A methionine on an exposed strand sits amid the site in question, on an archease domain-containing protein from Archaea. Around it lie polar and aromatic strand residues, a serine-bearing loop and a helix carrying an aspartate. The binder is a nanobody. Every structure and outcome here is computed, and none of the estimated effects on binding has been checked by experiment.

Target sequence: MSAWTRPTTADIGLRVFSSSLDNLFCETTTGMQNLLMTKDSKVNINSIIRHSSQWNVSLRKNGTSDYEILLVKWLEEVLYRNEVHEEFLCELQIMIFDDDEYLNCNAQVDWVDSKLVEKGVEIKAVTSHELIIEQLKENQELGSKWEEVPSFVGPGWYCDIVFDI

Starting nanobody: QVQLVESGGGLVQAGGSLRLSCAASGFTFSRQVMYWYRQAPGKEREWVAAIAAIGWLTEYADSVKGRFTISRDNAKNTVYLQMNSLKPEDTAVYYCYVYVWGEYWGQGTQVTVSA

This is the structural model for those sequences.
Amino acid sequence: MSAWTRPTTADIGLRVFSSSLDNLFCETTTGMQNLLMTKDSKVNINSIIRHSSQWNVSLRKNGTSDYEILLVKWLEEVLYRNEVHEEFLCELQIMIFDDDEYLNCNAQVDWVDSKLVEKGVEIKAVTSHELIIEQLKENQELGSKWEEVPSFVGPGWYCDIVFDI
Amino acid sequence: QVQLVESGGGLVQAGGSLRLSCAASGFTFSRQVMYWYRQAPGKEREWVAAIAAIGWLTEYADSVKGRFTISRDNAKNTVYLQMNSLKPEDTAVYYCYVYVWGEYWGQGTQVTVSA
Repeated sequence: MSAWTRPTTADIGLRVFSSSLDNLFCETTTGMQNLLMTKDSKVNINSIIRHSSQWNVSLRKNGTSDYEILLVKWLEEVLYRNEVHEEFLCELQIMIFDDDEYLNCNAQVDWVDSKLVEKGVEIKAVTSHELIIEQLKENQELGSKWEEVPSFVGPGWYCDIVFDI
Repeated sequence: QVQLVESGGGLVQAGGSLRLSCAASGFTFSRQVMYWYRQAPGKEREWVAAIAAIGWLTEYADSVKGRFTISRDNAKNTVYLQMNSLKPEDTAVYYCYVYVWGEYWGQGTQVTVSA
């Protein structure tokens, strides 16, 4: 009889509650980047030379899950920039705007050379299952099924998201 | 408690210019994206422009690109819309908007562009 170790991918989730949709995207992005970094890298990143860029994604509106799809496109752009261009996002401002046919996410990004950032995990994908973006209305409660995550009362925006690690 | 008060509307001939202002209070203005919308008679309210908290990240509807400029002064809690090369199609009530723990609209300011 032989025992063999198999790789196990553990999913990691975030719940985010924010004052606006723009801040929800910012805080979700920052949350994703924090999951990637080692503890030491979180401390050291402020001493690395920063660069600024504008990054953009767009979605032709479909009327169904448009915010969720836009967030996935945005977070995949962030992961792509890190993997392909070696640009590790460390700070951002986001503007979400809705024109006639498109829902848009424009960001001003500060990034550092990804080679200088030590990562403890790899995010393989942003998943769309269990992804929710919704407004809470005034006095609407959002309970938590996790001990370490507080309950929230609207108004505001919340996001539940899972990353494939 | 959140208040948005627009001003600067009026009557102008085609090709003219106007500058709208929106004075904001009751929230942390310097951390919020601010928006301008407009509503022409008999039409639905439409987005015109947006400006992020950092005042140089801006976007515009295609119909106003190159003619309108959004800006902000965080020290005065005010957002502006400079409207140049105005056309009769720009005739509308213009609204300032923010979402900050809920939706907030100003009362609007009328812009009328005569041929």

Residues are numbered sequentially along each chain, without an antibody numbering scheme. At the start, the methionine, target M95, meets binder V33 in CDR1 and A50, L57 and E59 in CDR2. Binder Y35 hydrogen-bonds to target D22, while CDR3 lies against target S19, P155 and W157. Each step is compared with the working design, the best one so far.

Step 1 makes V33→Y in CDR1, and predicted binding is greatly reduced. The valine rests against target D22 and M95, whereas the tyrosine variant cannot be placed reliably. A space that suits valine may be too tight for a phenol ring.

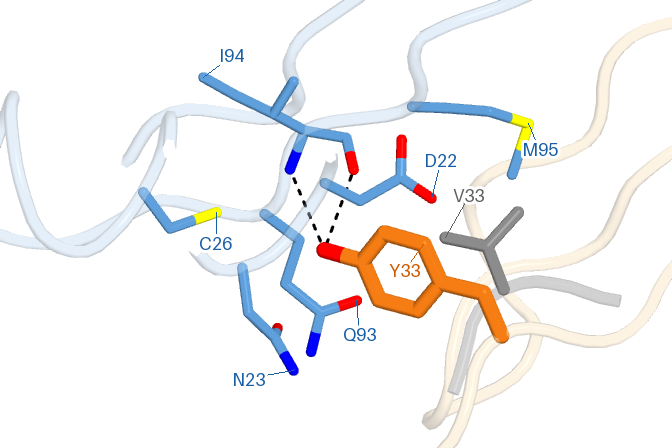
V33→Y near target D22 and M95, with the old side chain gray, the new one orange and target residues blue. Each close-up shows one of several predicted models, with close polar atoms joined by dashes; the text counts only contacts that most of the models share.

Step 2, Y99→L in CDR3, comes out far behind in the prediction. The tyrosine touches target S19, S20 and W157 and hydrogen-bonds to Q135. Leucine has no hydroxyl to offer this partly polar pocket, a plausible cause, though the variant yields no dependable pose to inspect.

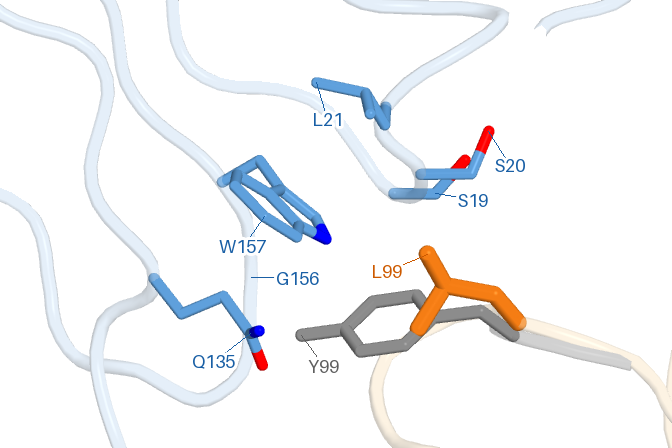
Y99→L, laid onto the earlier design's pose, near target S19, S20, Q135 and W157.

With W56→Y in CDR2, step 3, predicted affinity falls sharply. The tryptophan lies against target Q108, and with tyrosine the binding arrangement becomes uncertain. That modest contact does not readily explain so large a loss.

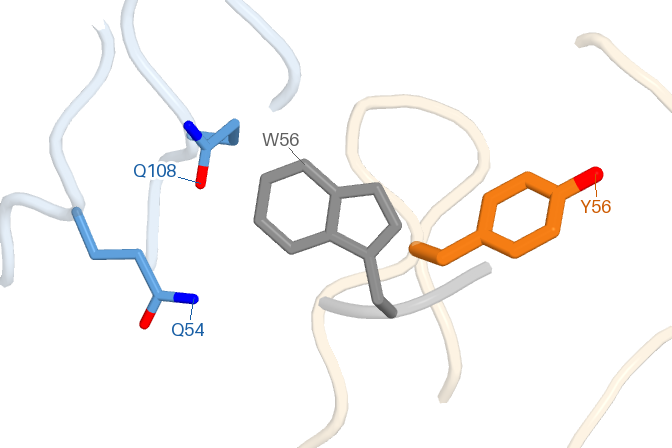
W56→Y, laid onto the earlier design's pose, beside target Q54 and Q108.

Step 4 pairs L57→V with T58→V in CDR2 and scores far below the working design. Binder L57 reaches target M95, N106 and A107, while T58 only grazes M95. Shortening the leucine may withdraw useful packing, but with both changed and no trustworthy pose, the blame cannot be assigned.

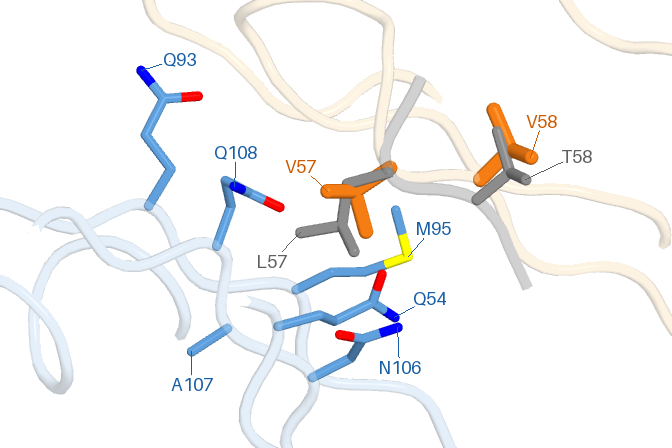
L57→V and T58→V near target M95, N106, A107 and Q108.

Step 5 combines R31→S in CDR1 with Y99→T in CDR3, and predicted binding is improved. The arginine hardly reaches target N23, whereas the serine's backbone hydrogen-bonds to it. The threonine gives up the tyrosine's contacts, instead nestling against target L21, hydrogen-bonding to that residue's backbone, and bonding through its own backbone to target W157.

The surroundings adjust too. Binder Q32 gains a hydrogen bond to target S20, binder V100 meets target S19, and binder A52 replaces A50 on target M95, while some CDR2 packing against target A107 and Q108 goes. Smaller polar side chains may let the loops settle closer, although neither substitution can be credited alone. Both enter the working design.

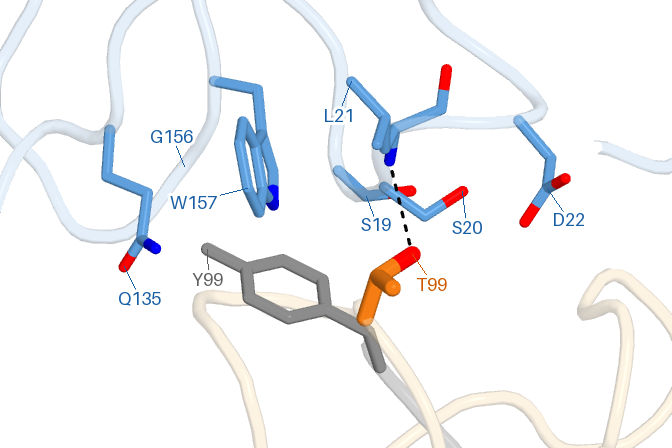
Y99→T among target S20, L21, D22, Q135 and W157.

G102→L in CDR3, step 6, is expected to hurt binding badly. The glycine only brushes target Q135 and W157, and the leucine variant has no convincing placement. Glycine can matter without making much contact, since it permits tight spacing and backbone angles that other residues resist.

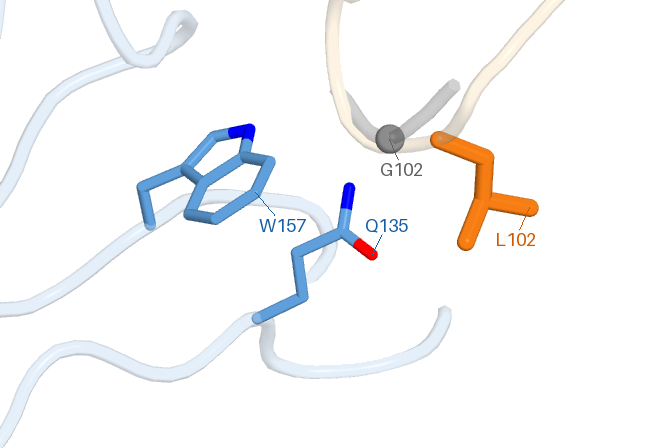
G102→L beside target Q135 and W157.

In step 7, L57→V is made alone, and predicted affinity falls. The leucine covers target M95, while valine touches target Q108 instead. Trading a hydrophobic partner for a polar one is probably a poor bargain for an aliphatic side chain.

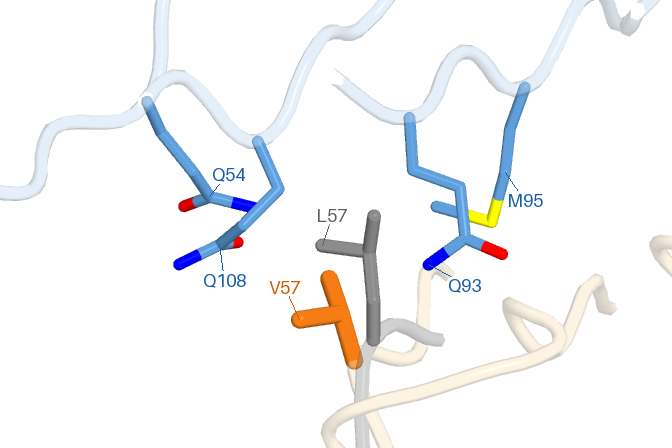
L57→V near target M95 and Q108.

Step 8 joins I54→L in CDR2 to W101→F in CDR3, leaving predicted binding essentially unchanged. The isoleucine touches target Q93 and hydrogen-bonds to it through its backbone, but leucine makes no lasting contact. The phenylalanine keeps the tryptophan's hold on target S19 and P155, though not G156. Elsewhere, binder T99 gains a hydrogen bond to target D22, and binder W56 leaves target Q108. Gains and losses may cancel, and the pair is not kept.

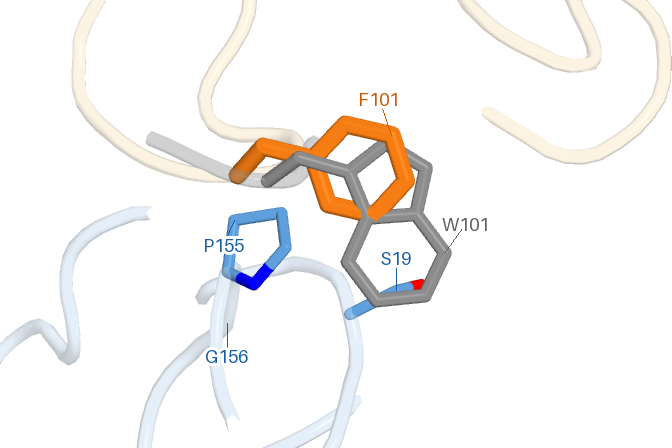
W101→F beside target S19, P155 and G156.

Step 9, W101→V, scores far below the working design. Valine finds target P155, G156 and W157, but loses the tryptophan's packing and backbone-to-backbone hydrogen bond with target S19. Binder V100 also leaves that serine, and new contacts elsewhere do not compensate. Even a backbone bond can depend on the side chain: a ring here probably helps hold the loop in register.

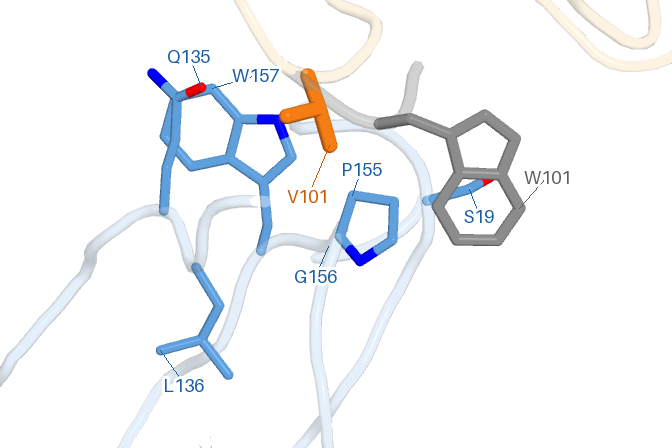
W101→V among target S19, P155, G156 and W157.

Step 10 makes T99→M, and predicted binding is reduced. Methionine lies against target L21 and W157 but lacks the threonine's hydrogen bonds to them. Nearby, binder V100 loses target S19 and binder E103 loses its packing with target W157, suggesting that the longer side chain also displaces the loop.

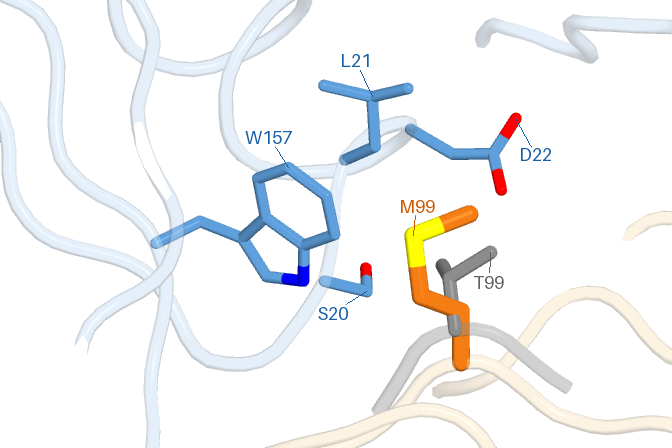
T99→M near target L21, D22 and W157.

With T58→D and E59→D in CDR2, step 11 comes out about level in the prediction. Binder position 58, already marginal, now has no persistent contact. The shorter acid at 59 keeps the hydrogen bond to target N106 but no longer reaches M95 or F97, and neighboring contacts shift in both directions. The hydrogen bond may matter more here than the packing. The working design stays as it is.

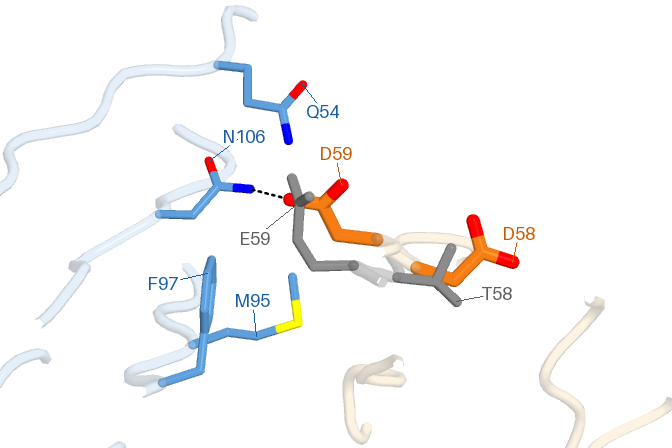
T58→D and E59→D near target M95, F97 and N106.

W56→H, step 12, comes out behind in the prediction. The tryptophan's contact with target Q108 disappears, and histidine establishes nothing stable in its place, which may account for the loss.

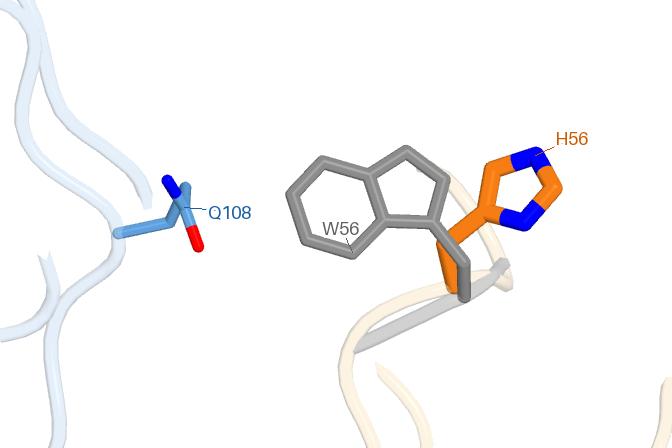
W56→H beside target Q108.

In step 13, W101→F is made alone, and predicted affinity rises. Phenylalanine lets go of target G156 but preserves the backbone bond to S19 and the packing with S19 and P155. Binder T99 adds a hydrogen bond to target D22, and binder L57 reaches target Q108. The smaller ring seems to support the loop while letting its neighbors fit better. The result also suggests that I54→L offset this benefit in step 8. F101 is carried forward.

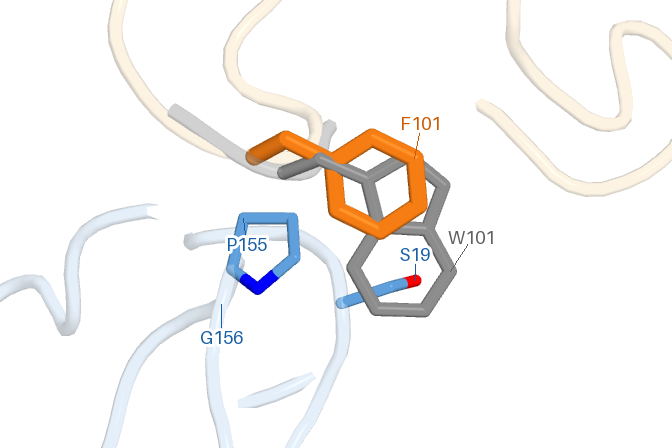
W101→F with target S19, P155 and G156.

Step 14 brings T99→H together with E103→W in CDR3 and scores below the working design. Histidine still hydrogen-bonds to target L21, D22 and W157 and adds contact with I96. Tryptophan, like the glutamate, hydrogen-bonds to target Y67 and touches W157, and it also leans on Y67. Binder V33 loses target M95, but the contacts otherwise look richer and do not explain the decline well.

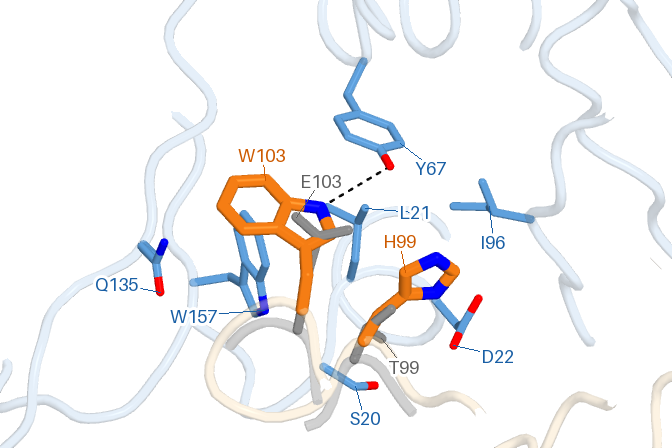
T99→H and E103→W among target L21, D22, Y67, I96 and W157.

After G102→E in step 15, predicted affinity falls steeply. Glutamate, like glycine, scarcely meets target Q135 and W157. Binder T99 loses its bond to target D22, and binder E46 comes close to the like-charged target D100. Since a hydrophobic and a charged replacement both fare poorly, the loop probably depends on glycine's small size or flexibility.

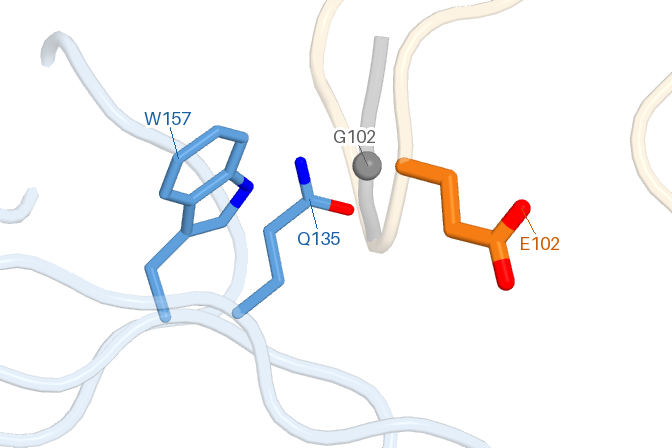
G102→E beside target Q135 and W157.

Step 16, L57→F, is expected to help binding greatly. Where leucine touches target M95 and Q108, phenylalanine spans Q93, M95, A107 and Q108. The backbone of binder I54 also regains a hydrogen bond to target Q93. A broad, flat ring appears well suited to lying across neighboring strands, consistent with the order at this position: valine below leucine, leucine below phenylalanine. F57 joins the working design.

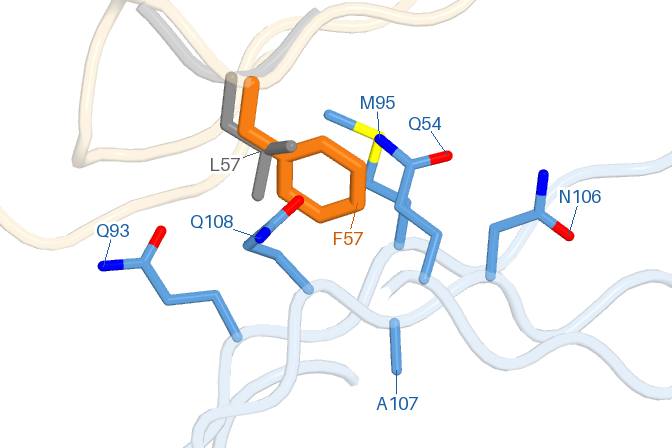
L57→F near target Q93, M95, A107 and Q108.

Step 17 makes W56→N, and predicted binding is about the same. Packing against target Q108 gives way to a hydrogen bond with target Q93. This may supply the compensation that histidine lacked, although the surrounding design has changed since the earlier substitutions at this position. The tryptophan stays.

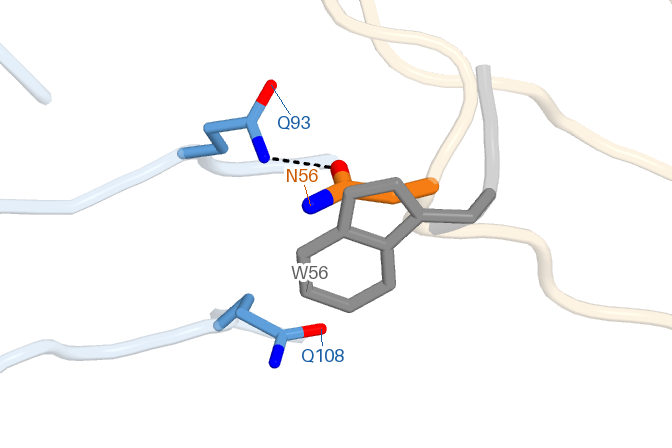
W56→N beside target Q93 and Q108.

The best design overall is the one from step 16, carrying R31→S, L57→F, Y99→T and W101→F. It comes out far ahead of the starting nanobody in the prediction, and its interface is modeled with confidence.

Final sequence: QVQLVESGGGLVQAGGSLRLSCAASGFTFSSQVMYWYRQAPGKEREWVAAIAAIGWFTEYADSVKGRFTISRDNAKNTVYLQMNSLKPEDTAVYYCYVTVFGEYWGQGTQVTVSA

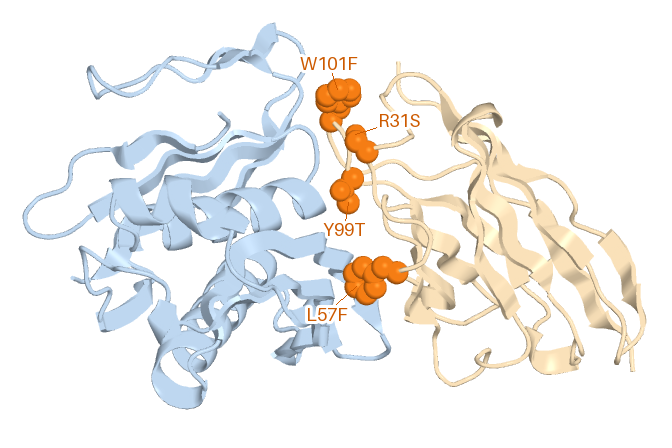
The whole final complex, with the target pale blue, the binder pale orange and side chains that differ from the start as orange spheres.

On the target's strands, the predictions favor a phenylalanine at binder position 57 to cover M95 and its neighbors, supported by a compact valine at 33 and an isoleucine at 54 against target Q93. Binder position 56 does best with a side chain that finds a partner, either tryptophan on target Q108 or, in the final setting, asparagine bonded to target Q93. Position 59 appears to accept either acid for its bond to target N106. Binder Q32, Y35, Y37 and W47 also engage the target, but they are never varied, so their preferences are unknown.

Along target S19 to N23, the predictions favor close backbone hydrogen bonding. That comes with a small polar threonine at binder position 99, introduced alongside serine at 31, and an aromatic ring at 101, preferably phenylalanine, with glycine retained at 102. They disfavor tyrosine at 33, tyrosine or histidine at 56, valine at 57 or 101, leucine or methionine at 99, and leucine or glutamate at 102.